Engineer: The binder covers a helical stretch of the Pseudomonas protein Rof, along with neighboring strands and loops.

The target sequence is: MNDSYQPIACDLYDYLEIACLHHYQLRIELTDGSELEAEAVNTAITANKEEFFVVRGTGGEQRLRMDRLLAITPLDAGASFGRVLLGNARC

The starting binder, an 89-residue minibinder, is: SLIRRQMNARIAILPQISKRNFDEAKRLLNQAKNEVAAAGLGEKTEGLKKKLFSVISEAIKVSPKDYYEMREKMRQMRQVIQALNKAIQ

In silico complex, binder last:
Amino acid sequence: MNDSYQPIACDLYDYLEIACLHHYQLRIELTDGSELEAEAVNTAITANKEEFFVVRGTGGEQRLRMDRLLAITPLDAGASFGRVLLGNARC
Amino acid sequence: SLIRRQMNARIAILPQISKRNFDEAKRLLNQAKNEVAAAGLGEKTEGLKKKLFSVISEAIKVSPKDYYEMREKMRQMRQVIQALNKAIQ
């Protein structure tokens, strides 16, 4: 197996930034088949160049490694995009 | 308002960076910078306005080859815009 971080596509990263700008509530699908609902808060990169999507759910903030995101779907009325598939992309 | 225009500017700039259309991205960044310079927001928000101007100025200087540095500048720009929006509310 390969647990090494794989950067997501540049245009798909843009959707995460748009979601953070608007604080969208998202349905987030992960590559392991699980789902969660959370507000988009921030993006982050570590010293090891791993990129994380910071979200806030009912249990508080958590960081999701970006290459483990399968899809995001804004739940807000009037959101500027629908379901975006992230897990099939390369940058 | 300045906040709305800066939010719209970021939304327009991001896809230009992703498409590697760096001339257009820099044109839009320069336009956003000039709008910040011209805006009067008052004493309470002057520090955040100066920070926004600084972040945009740094973004304009990022080499087109340094995509991840540009992403960092866009993240910083978003954070300052959001702080300004909260401070004005």
């Amino acid at each position: 197996m390969n647990d090494s971080y794989q950067p997501i596509a540049c245009d798909l990263y843009d959707y995460l930034e748009i979601a953070c700008l608007h604080h969208y509530q998202l349905r987030i699908e992960l590559t392991d088949g699980s789902e969660l609902e959370a507000e988009a808060v921030n993006t982050a990169i570590t010293a090891n160049k791993e990129e994380f999507f910071v979200v806030r759910g009912t249990g508080g903030e958590q960081r999701l490694r970006m290459d483990r995101l399968l899809a995001i779907t804004p739940l807000d009325a009037g959101a500027s995009f629908g379901r975006v598939l992230l897990g099939n992309a390369r940058c | 308002s300045l906040i709305r225009r800066q939010m719209n500017a970021r939304i327009a700039i991001l896809p230009q960076i992703s498409k590697r259309n760096f001339d257009e991205a820099k044109r839009l960044l320069n336009q956003a910078k000039n709008e910040v310079a011209a805006a009067g927001l008052g004493e309470k928000t002057e520090g955040l306005k100066k920070k926004l101007f600084s972040v945009i100025s740094e973004a304009i200087k990022v080499s087109p080859k340094d995509y991840y540095e540009m992403r960092e500048k866009m993240r910083q720009m978003r954070q300052v815009i959001q702080a300004l929006n909260k401070a004005i509310q």

Analyst: Its first and fourth helices face that surface. The structures here are computed rather than measured, so every effect on binding is a prediction.

Engineer: The first trial is Q79F. In the fourth helix, binder Gln79 only grazes target Asn42. Does this do anything to binding at all?

Analyst: Yes, it is predicted to weaken it. No reliable pose emerges, and so faint an original contact doesn't explain the loss. A bulky ring may suit this polar edge poorly.

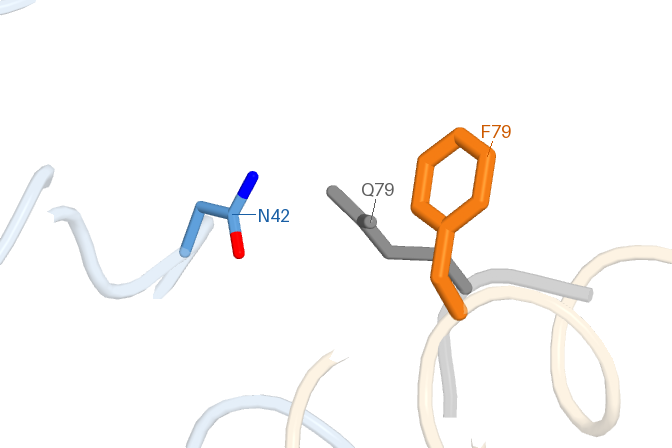
Q79F beside target Asn42, with the old side chain gray, the new one orange and target residues blue. Only one of the repeated predictions is pictured each time, with dashes for its possible hydrogen bonds; the description keeps to bonds found in a majority of the models.

Engineer: Binder Tyr67 rests on target Cys10, and binder Arg75 on target Thr43. If the binder carried Y67F+R75P, would binding get stronger?

Analyst: No, it is expected to weaken instead, and the docking becomes uncertain. Proline tends to disrupt helices, but I can't separate its effect from the missing tyrosine hydroxyl.

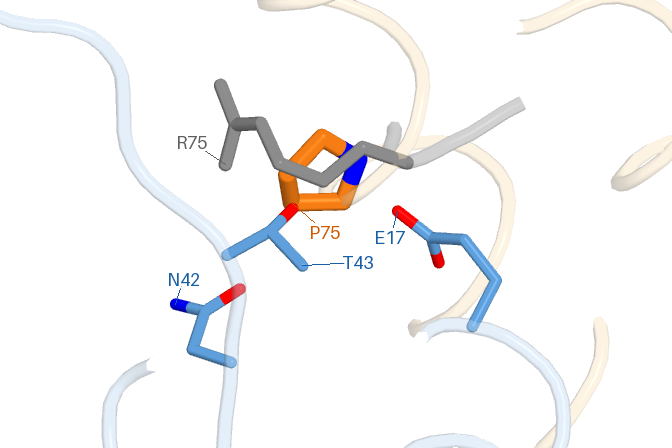
R75P with target Glu17, Asn42 and Thr43.

Engineer: Binder Arg78 forms a salt bridge with target Glu17, lies against Cys20 and Leu21, and hydrogen-bonds to Asn42. Does R78H make this a better binder?

Analyst: No, a far worse one in the prediction, with no trustworthy placement. Histidine is shorter and mostly uncharged, so it probably cannot link the target's helix and strand as arginine does.

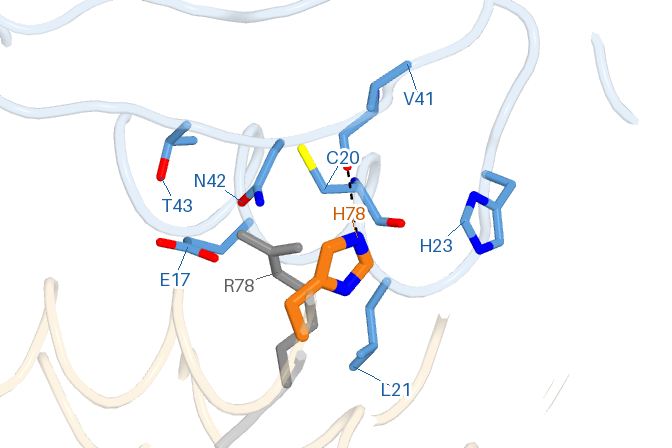
R78H among target Glu17, Cys20, Leu21 and Asn42.

Engineer: Binder Tyr68 leans on target Glu51. Binder Arg71 makes a salt bridge with that glutamate and packs against target Tyr13. What's the likely effect of Y68F+R71F?

Analyst: Likely a large loss in predicted binding. The pose is unresolved. Removing Glu51's positive partner is a plausible cause, though this trial can't divide the blame.

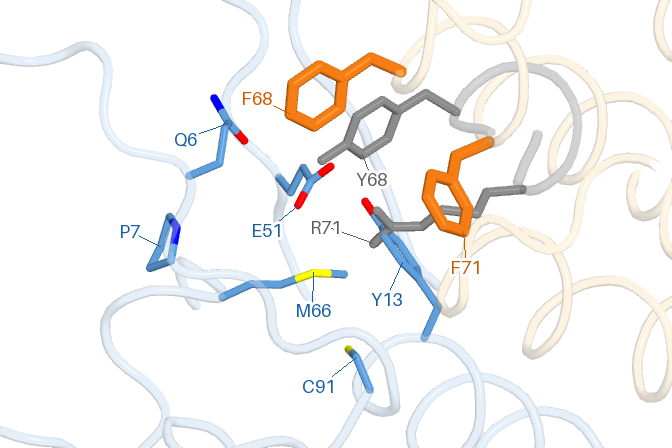
Y68F+R71F near target Pro7, Tyr13 and Glu51.

Engineer: Does R71W alone, replacing that same partner of target Tyr13 and Glu51, do anything to binding?

Analyst: Yes, it sharply weakens computed binding, again without a dependable pose. Here position 71 is isolated, and I infer that a large aromatic surface is no substitute for arginine's charge and hydrogen bonds.

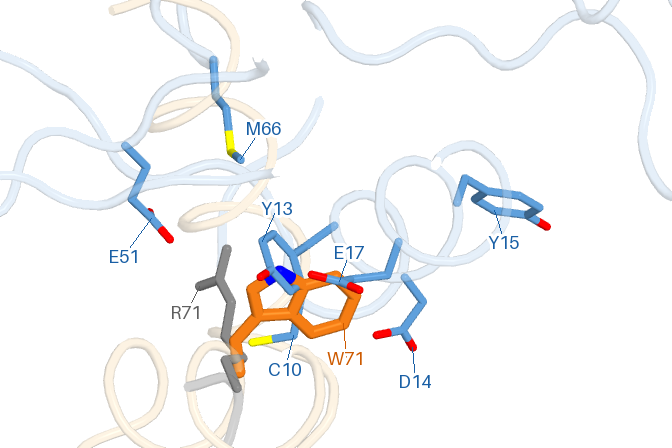
R71W overlaid on the earlier design's pose, with target Tyr13, Asp14 and Glu51.

Engineer: Y68L+R75I replaces the binder residues touching target Glu51 and Thr43, respectively. Would binding get stronger?

Analyst: No, the prediction is that it would weaken. The arrangement is too uncertain to read contacts from. Both substitutions remove polar groups beside polar target residues, and either could be responsible.

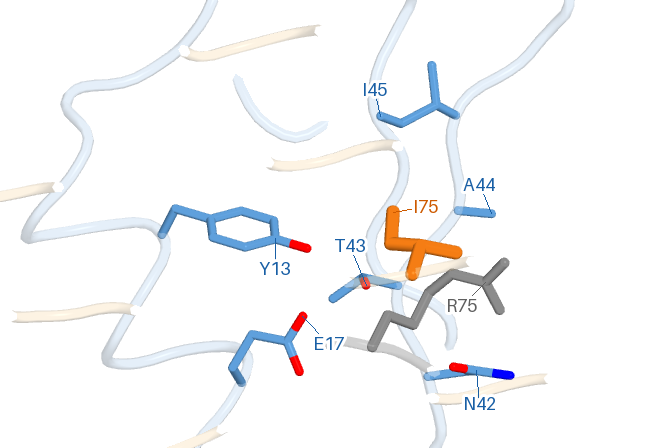
R75I with target Tyr13, Asn42 and Thr43.

Engineer: Y68M+R78Y changes the binder tyrosine on target Glu51 and the arginine spanning target Glu17, Cys20, Leu21 and Asn42. Does that make a better binder?

Analyst: No, it is modelled as far worse, with no convincing pose. That fits the earlier cost of replacing Arg78, although the methionine may contribute. The starting design remains the running best.

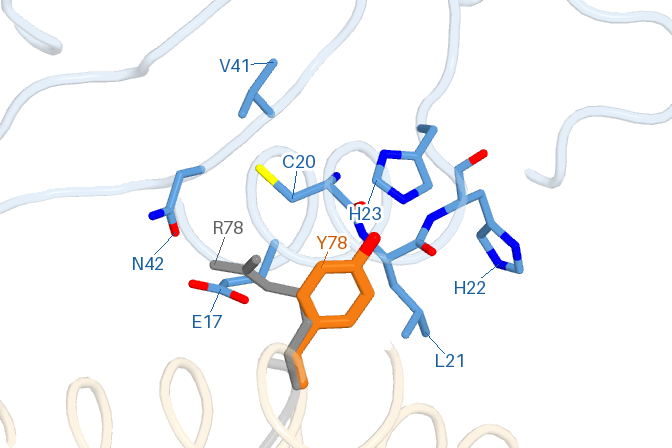
R78Y overlaid on the earlier design's pose, with target Glu17, Cys20, Leu21 and Asn42.

Engineer: In the first helix, binder Arg10 forms its own salt bridge with target Glu17. What's the likely effect of R10Y?

Analyst: Likely a large gain in predicted binding, and it becomes the running best. Tyr10 hydrogen-bonds to Glu17 and settles against target Leu21, while binder Ile11 gains contact with target Ile18. The ring probably helps by covering a hydrophobic patch while retaining a polar tip.

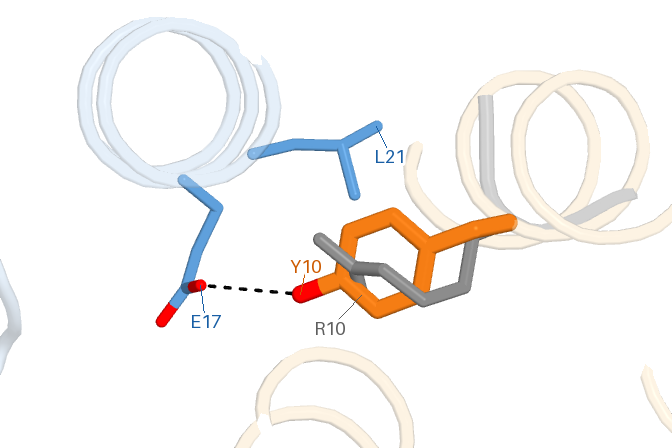
R10Y with target Glu17 and Leu21.

Engineer: With R10Y carried forward, consider Y67I+Q82E. Binder Tyr67 sits on target Cys10, and binder Gln82 hydrogen-bonds to the backbone of target Cys20 and Leu21. Does the pair do anything to binding?

Analyst: Not really, it's predicted to be neutral. Ile67 makes no lasting contact, Glu82 hydrogen-bonds to and rests against target His23, and binder Tyr68 picks up target Lys49. Losses and gains may balance.

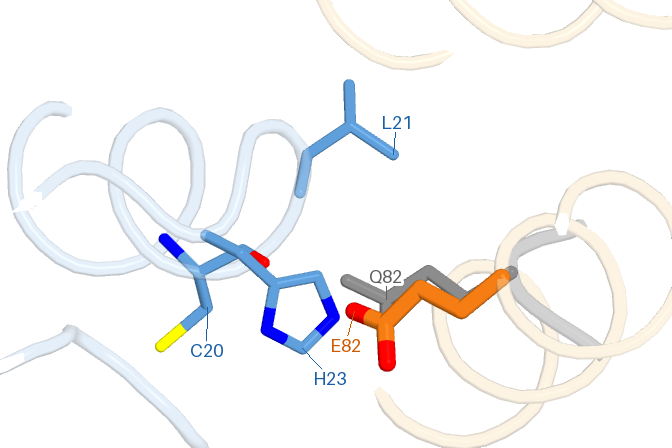
Q82E with target Cys20, Leu21 and His23.

Engineer: If the running best carried only Q82E, changing the glutamine that bonds to those backbone groups, would binding get stronger?

Analyst: No, modelled binding would stay about the same. Glutamate cannot donate hydrogen bonds to backbone carbonyls, but it bonds to target His23, apparently an even trade. This also suggests Y67I costs little. Neither is kept.

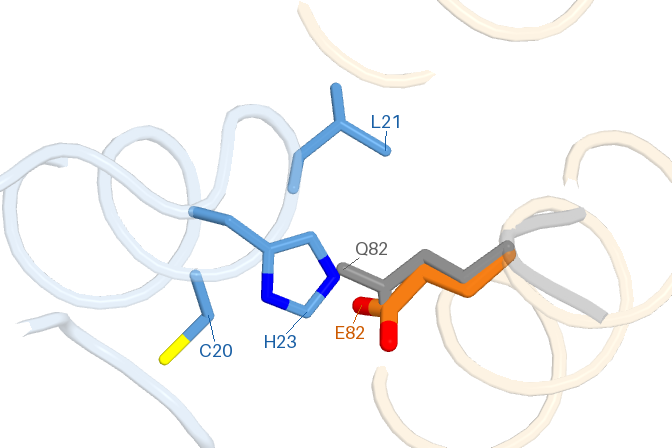
Q82E on its own, beside target Cys20, Leu21 and His23.

Engineer: In the running best, binder Gln79 hydrogen-bonds to target Asn42. Does Q79E make it a better binder?

Analyst: No, it's essentially no different in the prediction. Glu79 keeps that bond, while binder Arg75 trades its hydrogen bonds to target Thr43 for bonding with Asn42. A similarly sized polar residue seems acceptable here, unlike phenylalanine earlier.

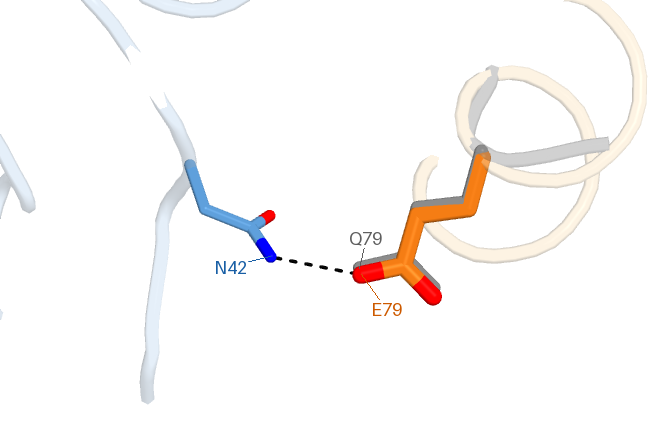
Q79E beside target Asn42.

Engineer: Binder Tyr68 now just brushes target Pro7 and Glu51. What's the likely effect of Y68K?

Analyst: Likely a large loss in computed binding. Lys68 ends up near target Lys49, and binder Arg75 stops packing against Thr43, although binder Gln82 gains contact with Leu21. Repulsion between the lysines is a reasonable explanation: nearby Glu51 doesn't make every positive charge welcome.

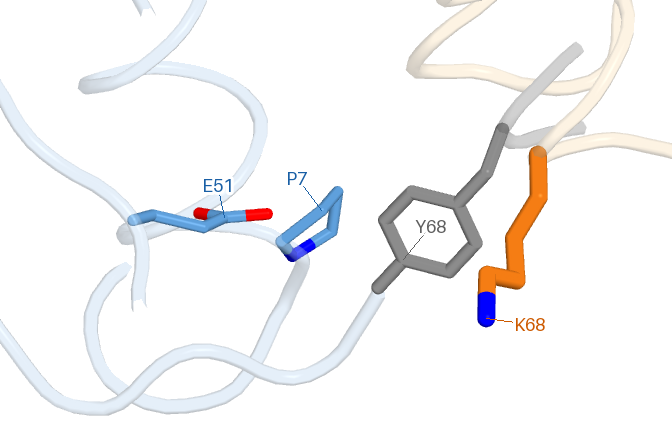
Y68K with target Pro7 and Glu51.

Engineer: Binder Ile11 packs against target Ile18 and Leu21. Binder Arg75 hydrogen-bonds to target Tyr13 and Thr43, including the threonine's backbone. Does I11L+R75L do anything to binding?

Analyst: Yes, it is predicted to weaken it greatly. Leu11 keeps the same partners, and Leu75 touches Thr43 without hydrogen bonding. Binder Gln82 gains target Leu21, but binder Tyr10 loses it, and binder Leu14 leaves target Asp14. The missing arginine bonds are suspects, though Leu11 could be unsettling the first helix.

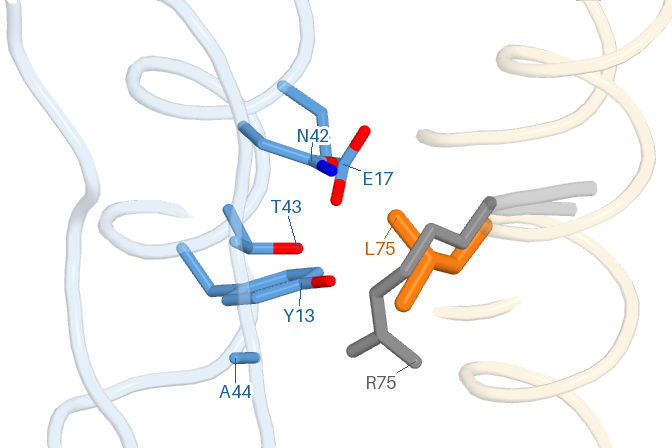
R75L with target Tyr13, Asn42 and Thr43.

Engineer: Binder Arg20 lies in a loop and has no persistent target contact. With R20K, would binding get stronger?

Analyst: No, it is expected to stay about the same. Lys20 only skims target Cys91. Keeping the charge at a peripheral position presumably changes little.

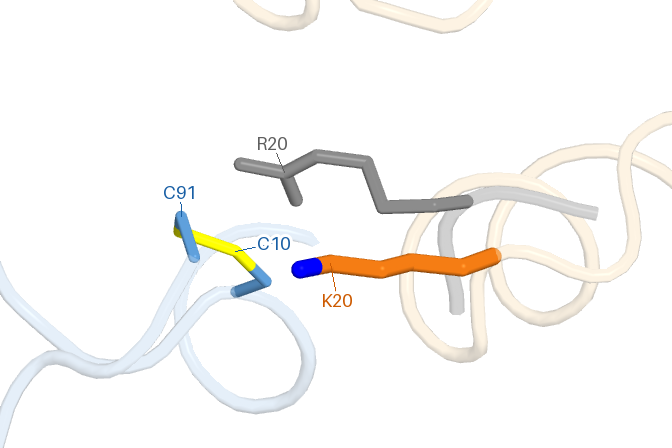
R20K with target Cys10 and Cys91.

Engineer: Binder Leu14, in the first helix, lies against target Asp14 and Glu17. Does L14W make this a better binder?

Analyst: No, a worse one by prediction. Trp14 keeps those neighbors and reaches target Tyr13, and binder Arg78 gains packing on Glu17. However, binder Arg75 loses both its packing and its hydrogen bonds with target Thr43. The larger ring may crowd the fourth helix's contacts.

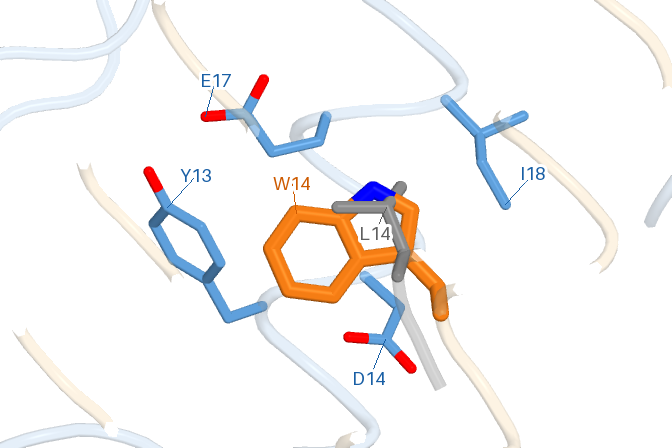
L14W among target Tyr13, Asp14, Glu17 and Ile18.

Engineer: The running best still carries only R10Y. Its Tyr68 lightly touches target Pro7 and Glu51, and its Met74, in the fourth helix, has no consistent contact. What's the likely effect of Y68F+M74K?

Analyst: Likely a gain in predicted binding, making this the new running best. Phe68 nestles against target Ile45, Lys49 and Glu51. Lys74 lies along target Tyr13 and forms a salt bridge with Asp14. Binder Tyr67 shifts from target Cys10 to Pro7, and binder Arg71 adds a backbone hydrogen bond to target Ile8 and packing on Glu51.

Better ring packing and the new charge pair could both help, but neither substitution is isolated. The result does suggest Y68F wasn't the main problem when paired with R71F.

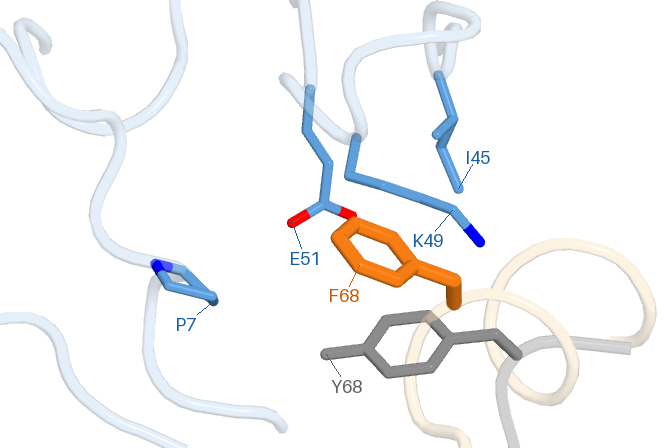
Y68F with target Pro7, Ile45, Lys49 and Glu51.

Engineer: With those carried forward, binder Arg71 bonds to target Ile8's backbone, packs against Tyr13 and Glu51, and keeps its salt bridge to Glu51. Does R71L do anything to binding?

Analyst: Yes, it weakens modelled binding by a wide margin. Leu71 touches target Tyr13 and Ile45 but makes neither polar interaction. As with phenylalanine and tryptophan, hydrophobic bulk apparently cannot replace them.

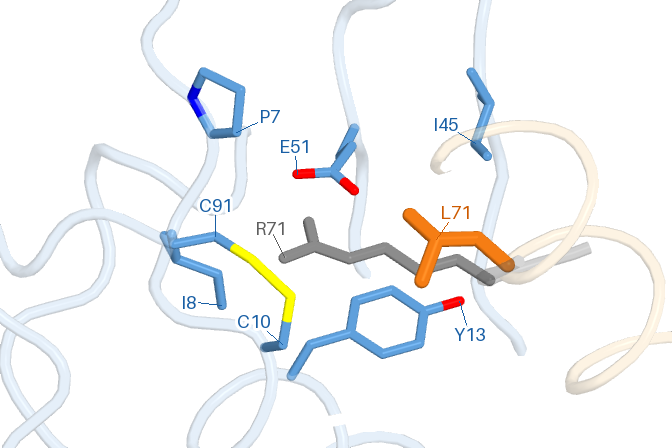
R71L among target Ile8, Tyr13, Ile45 and Glu51.

Engineer: Which design is best overall?

Analyst: The one carrying R10Y+Y68F+M74K, which has a confidently modelled interface and is predicted to bind far better than the start.

Its sequence is: SLIRRQMNAYIAILPQISKRNFDEAKRLLNQAKNEVAAAGLGEKTEGLKKKLFSVISEAIKVSPKDYFEMREKKRQMRQVIQALNKAIQ

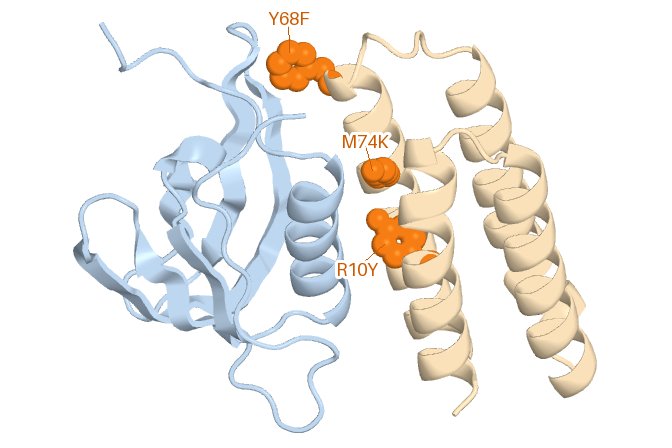
The whole final complex, with the target pale blue, the binder pale orange and side chains that differ from the start as orange spheres.

Engineer: So what does this target want from a binder?

Analyst: The predictions favor hydrophobic cover for target Leu21, supplied by binder Met7, Tyr10, Ile11 and Ile81, with Ile11 and Leu14 covering target Ile18. Tyrosine at position 10 is the clearest single gain.

Along the fourth helix, they favor long, positive side chains: Arg71 for target Glu51 and the Ile8 backbone, and Arg78 for target Glu17 and Asn42. Arg75, bonding to target Tyr13 and Thr43, also looks worth keeping, though it is only ever replaced alongside another residue. Lys74 opposite target Asp14 and Phe68 against target Ile45 are favored as a pair. Binder positions 79 and 82 accept glutamine or glutamate, and position 20 accepts arginine or lysine.

The predictions argue against trading the fourth helix's interface arginines for rings or hydrophobic residues, placing lysine at 68 beside target Lys49, and putting bulky aromatics at binder positions 14 or 79.